# A nanobody against ClpS, one design at a time

The target, the bacterial ATP-dependent Clp protease adaptor ClpS: MAAVSLHRASSAGRPETIDSSRRDFGWRTILFNCDCHSFQQVAFQLVKAIRCDFQRGLALANVVHLTGSATVFKGSRERCEAVSEVLGAIGLRVTVDQ

The starting nanobody: QVQLQESGGGLVQAGGSLRLSCAASGRTFRIILVGWFRQAPGKEREFVAAIIWRDGLTNYADSVKGRFTISRDNAKNTVYLQMNSLKPEDTAVYYCAAYVKPPGGPPKTYWGQGTQVTVSS

The site is mostly helical, comprising target Phe39 and the stretch from Phe54 to Thr67, with Asn33 and Asp35 in a loop. The nanobody meets it with all three binding loops (CDR1, CDR2 and CDR3) and part of its framework. Every mutation is in the nanobody, and numbering runs sequentially along each chain rather than by an antibody scheme. All structures, gains, losses and ties here are computed, not measured.

## CDR1 and CDR3

What happens when CDR1 takes the mutation Leu33 to Phe?

The modelled interface deteriorates sharply. Leucine rests against target Phe39, Asn62 and Leu66, whereas the mutant cannot be placed reliably. The ring may be too bulky for this space.

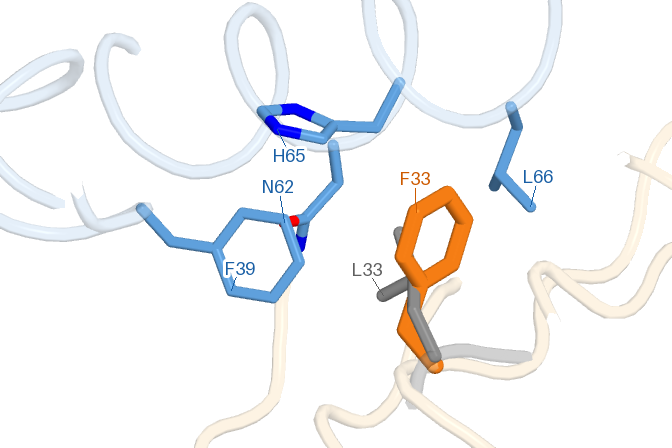
Leu33 to Phe overlaid on the earlier pose, with the old side chain gray, the new one orange, and target Phe39, Asn62, His65 and Leu66 blue. Only one of the repeated predictions is pictured each time, with dashes for its possible hydrogen bonds; a bond that most other predictions lack is treated as absent in the text.

What do Pro106 to Arg and Pro107 to Arg do in CDR3?

They are expected to enhance affinity, and this design becomes the running best. Pro107 only grazes target Asp35, but Arg107 lies against it and forms a salt bridge. Position 106 has no lasting contact before or after, so the new charge pair is the likelier cause, though neither mutation is tested alone.

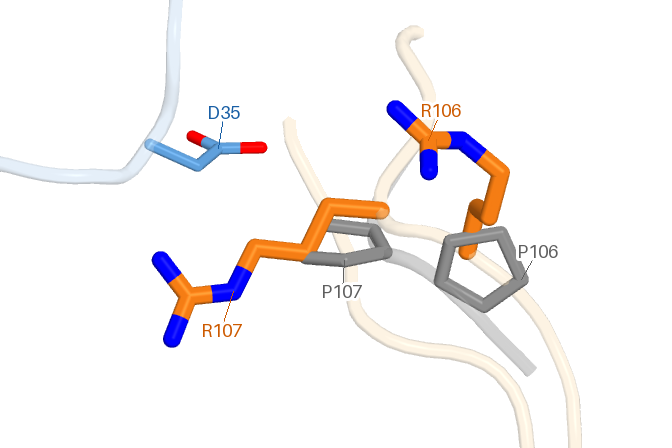
Pro106 to Arg and Pro107 to Arg, with target Asp35.

How does CDR3 respond to Tyr99 to Leu with Thr109 to Ile?

Predicted affinity falls steeply. Tyr99 hydrogen-bonds to target Asn33 and Asp35, and Thr109 to the backbone of target Leu66. Neither new side chain can make such bonds, and no dependable pose emerges. Either mutation could be responsible.

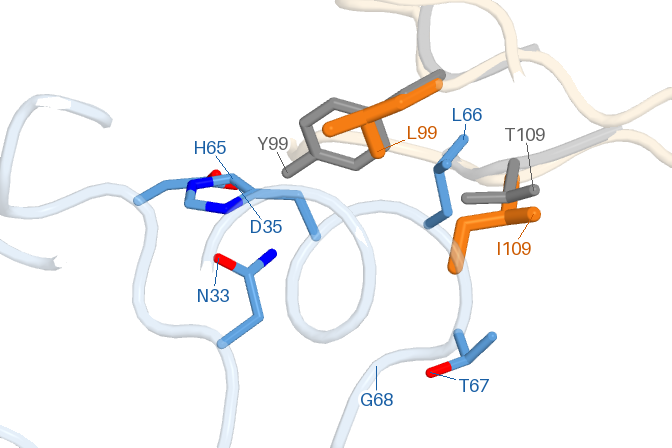
Tyr99 to Leu and Thr109 to Ile on the earlier pose, with target Asn33, Asp35, His65 and Leu66.

What about Leu33 to Val in CDR1?

It is expected to reduce affinity greatly, and the binding position becomes uncertain. Shorter and branched nearer the backbone, valine probably cannot span target Phe39, Asn62 and Leu66 as leucine does.

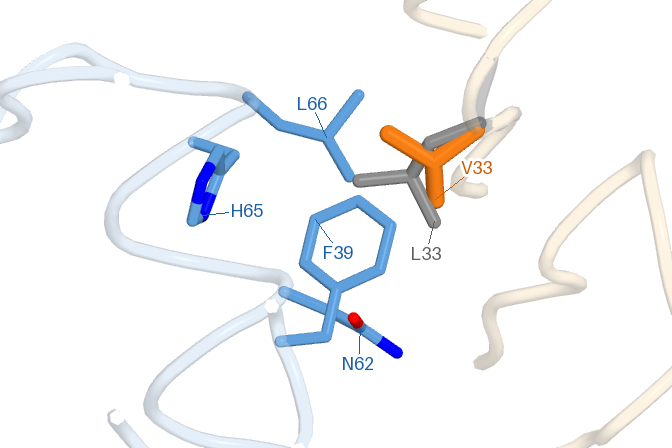
Leu33 to Val on the earlier pose, with target Phe39, Asn62, His65 and Leu66.

## The three loops around the target's helices

What follows from Asn59 to Met in CDR2 and Arg107 to Tyr in CDR3?

The modelled interface deteriorates severely, leaving no trustworthy pose. In the running best, Asn59 touches target Ala59 and Arg107 pairs with target Asp35. Losing the positive charge may matter, but its cost cannot be separated from that of the longer methionine.

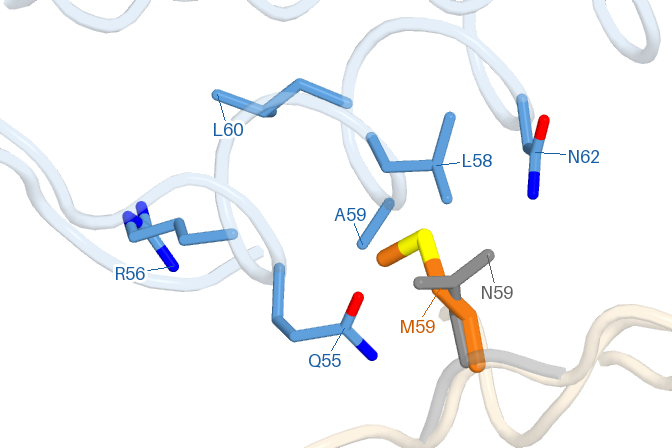
Asn59 to Met on the earlier pose, with target Gln55, Leu58, Ala59 and Asn62.

How does Ile52 to Gly in CDR2 fare alongside Ala97 to Ile in CDR3?

A large loss of affinity is expected, and the complex cannot be modelled with confidence. Glycine removes the side chain that meets target Phe39 and Leu58, while isoleucine adds bulk where Ala97 just brushes target Leu66. A cavity, crowding or both could be to blame.

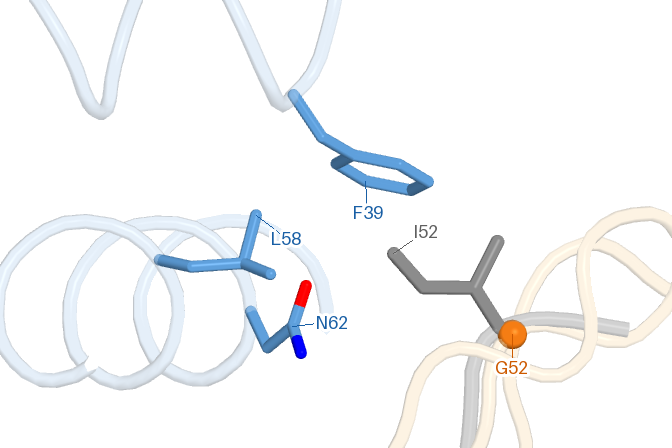
Ile52 to Gly on the earlier pose, with target Phe39, Leu58 and Asn62.

What if Leu33 to Phe comes with Tyr99 to Thr?

The pair is expected to reduce affinity greatly, with no reliable placement. It disturbs CDR1's packing around target Leu66 and shortens CDR3's reach toward target Asn33 and Asp35. Phe33 alone does similar harm, so little is learned about threonine.

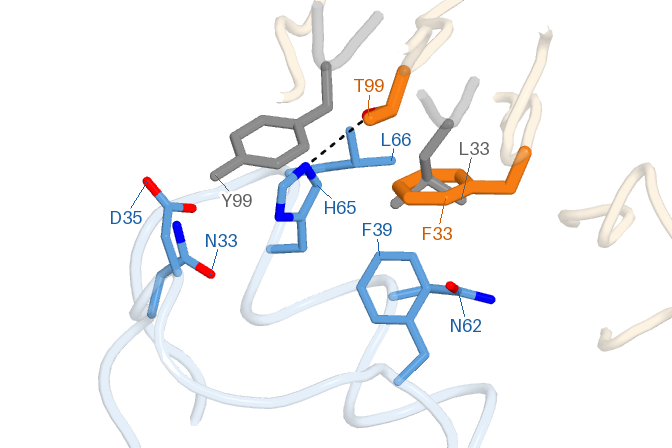
Leu33 to Phe and Tyr99 to Thr, with target Asn33, Asp35, Phe39, Asn62, His65 and Leu66.

What does Tyr99 to His do by itself?

The modelled interface deteriorates. Histidine still leans on target His65 but loses the hydrogen bonds to target Asn33 and Asp35. In this design, its shorter ring apparently offers nothing to replace them.

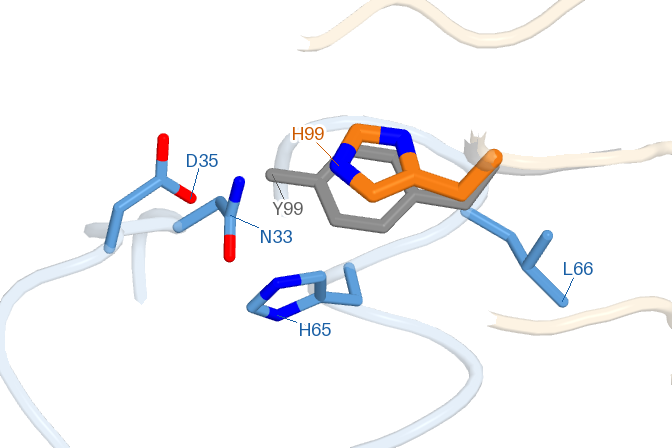
Tyr99 to His, with target Asn33, Asp35, His65 and Leu66.

And Ile52 to His in CDR2?

The modelled interface improves, and His52 joins both arginines in the running best. Histidine keeps the contact with target Phe39 and trades packing against target Leu58 for a hydrogen bond to target Asn62. The pose shifts, and binder Asn59 gains a hydrogen bond to target Gln55. A polar ring seems to suit this partly aromatic, partly polar patch.

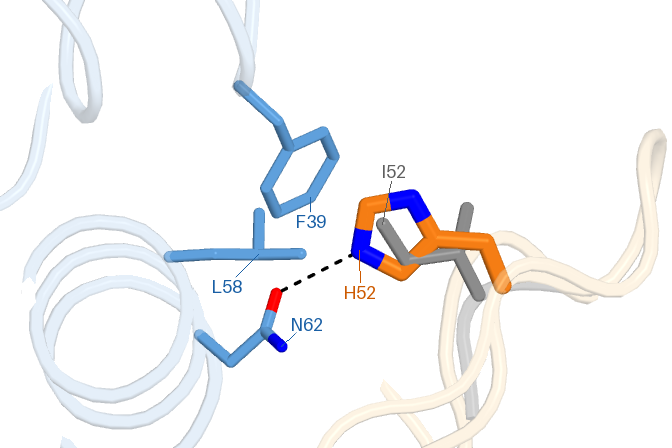
Ile52 to His, with target Phe39, Leu58 and Asn62.

What comes of Tyr99 to Leu with Gly105 to Gln in CDR3?

Predicted affinity is about unchanged, and neither mutation is kept. Leu99 gives up tyrosine's hydrogen bonds and only skims target Phe39, His65 and Leu66, while position 105 has no stable contact either way. The contacts do not explain the tie. It casts suspicion on Ile109 in the earlier Leu99 design, although the running best has since changed.

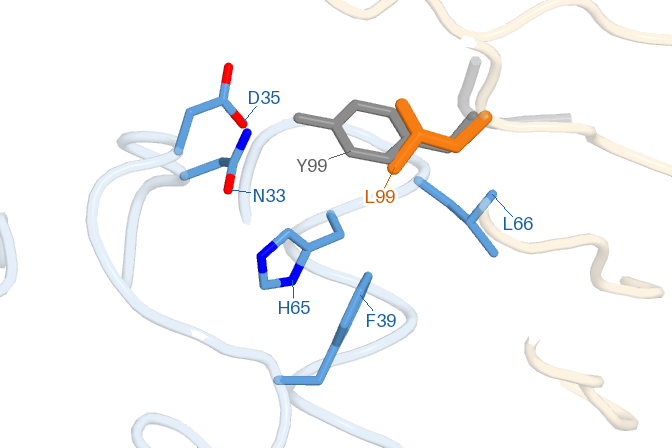
Tyr99 to Leu, with target Asn33, Asp35, Phe39, His65 and Leu66.

## CDR2 and the flanks of CDR3

How does CDR2 take Asn59 to Tyr?

The mutation is expected to reduce affinity. Asn59 hydrogen-bonds to target Gln55 and to the backbone of target Gln55 and Ala59, whereas tyrosine merely lies against target Leu58 and Asn62. Binder Ile32 and Leu57 also lose their packing, suggesting that the ring unsettles the wider fit.

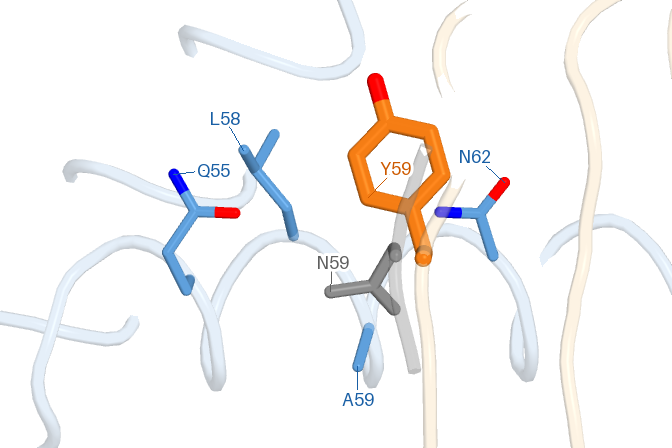
Asn59 to Tyr, with target Gln55, Leu58, Ala59 and Asn62.

What is the effect of Leu57 to Tyr in CDR2 with Tyr99 to Ser in CDR3?

Together they are expected to enhance affinity, and both enter the running best. Tyr57 preserves the packing against target Leu58 and adds a hydrogen bond to target Gln55. Ser99 exchanges the bonds to target Asn33 and Asp35 for one to target His65, which binder Leu33 and Arg107 now touch too. The small serine may make room for them, but neither mutation can take sole credit.

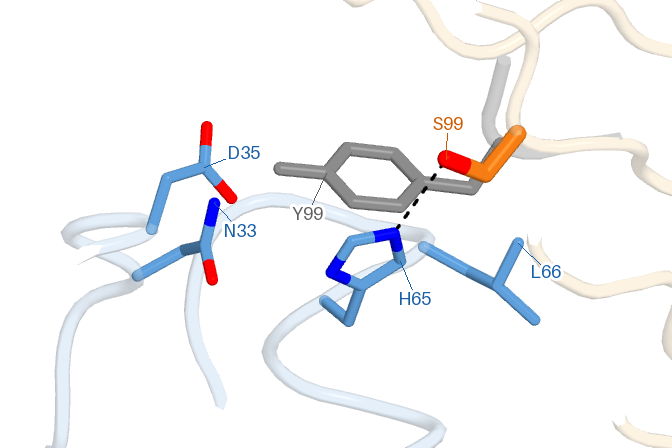
Tyr99 to Ser, with target Asn33, Asp35, His65 and Leu66.

What happens with Ala97 to Trp at the base of CDR3?

The modelled interface deteriorates drastically, and no convincing pose remains. Alanine hardly reaches target Leu66, yet the space around it is probably far too small for tryptophan.

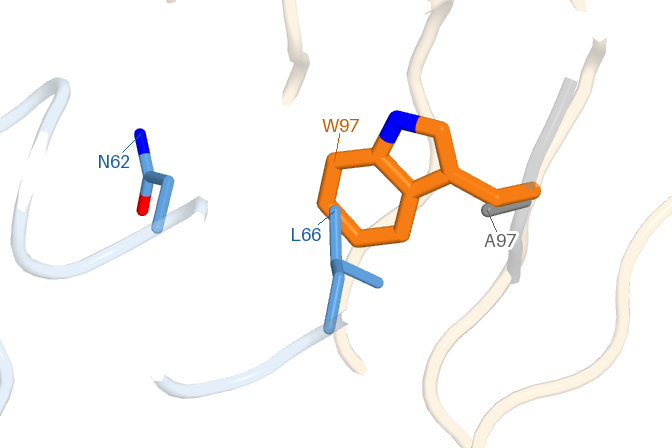
Ala97 to Trp on the earlier pose, with target Asn62 and Leu66.

How about Ala97 to Val with Arg107 to Gly?

Predicted affinity drops. Val97 does settle against target Leu66, but glycine forfeits the salt bridge to target Asp35 and the contact with target His65. Binder Thr109 also loses its hydrogen bond, and binder Ile32 leaves target Phe39. These losses appear to outweigh the added packing.

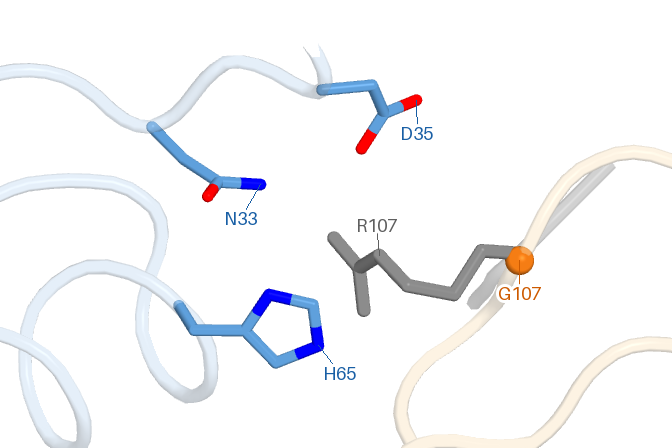
Arg107 to Gly, with target Asn33, Asp35 and His65.

What do Ala50 to Asn and Asn59 to Leu do in CDR2?

The modelled interface deteriorates. Position 50 meets target Asn62 either way. Leu59 stays against target Leu58 and Ala59 but cannot reproduce asparagine's hydrogen bonds to target Gln55, Ala59 and Asn62, a plausible source of the loss. Binder Ile32 also slips off target Phe39.

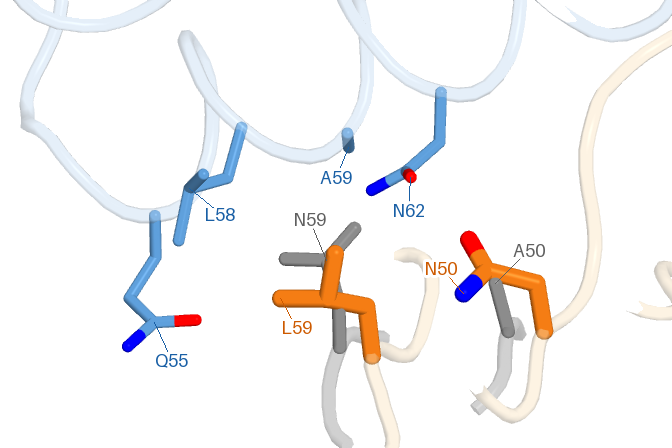
Ala50 to Asn and Asn59 to Leu, with target Gln55, Leu58, Ala59 and Asn62.

What if Asn59 to Leu is paired with Thr58 to Ser?

This design is also expected to reduce affinity. Ser58 loses a faint contact with target Gln55, position 59 again loses its hydrogen bonds, and binder Ile32, Leu33 and Ala50 each give up some packing. Both Leu59 designs fall behind, which implicates the missing amide without isolating it.

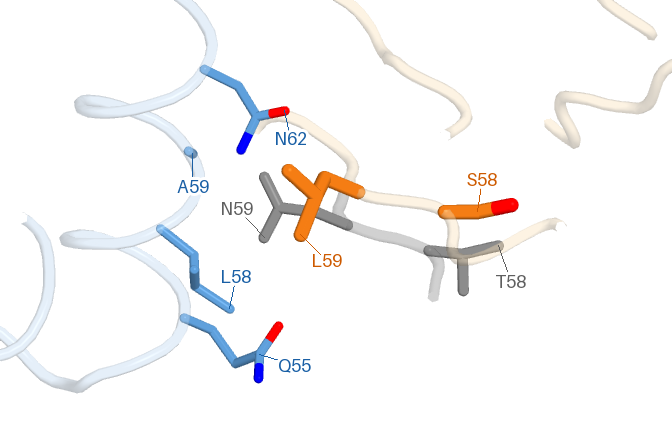
Thr58 to Ser and Asn59 to Leu, with target Gln55, Leu58, Ala59 and Asn62.

## The whole interface

The best design overall combines Ile52 to His, Leu57 to Tyr, Tyr99 to Ser, Pro106 to Arg and Pro107 to Arg. Its interface is modelled with confidence and improves greatly on the start.

Its sequence: QVQLQESGGGLVQAGGSLRLSCAASGRTFRIILVGWFRQAPGKEREFVAAIHWRDGYTNYADSVKGRFTISRDNAKNTVYLQMNSLKPEDTAVYYCAASVKPPGGRRKTYWGQGTQVTVSS

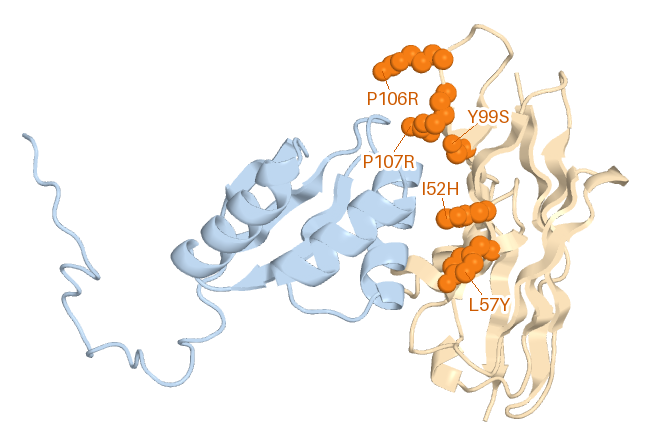
The final complex, with ClpS pale blue, the nanobody pale orange and the mutated side chains as orange spheres.

The predictions favor a hydrophobic core in which binder Leu33 meets target Phe39 and Leu66, while framework Phe37, Phe47 and Trp111 cover the helix from target Ala59 to Thr67. Around it, they favor side chains that both pack and hydrogen-bond: His52, Tyr57 and Asn59 toward target Gln55 and Asn62, Ser99 toward target His65, and Thr109 toward target Leu66. A positive charge at binder position 107 suits target Asp35.

Position 99 accepts several residues, depending on the rest of the design. The predictions argue against swapping Leu33 for a larger or smaller side chain and, with less certainty where mutations are paired, against enlarging Ala97, emptying position 52, or removing the amide of Asn59 or the charge of Arg107.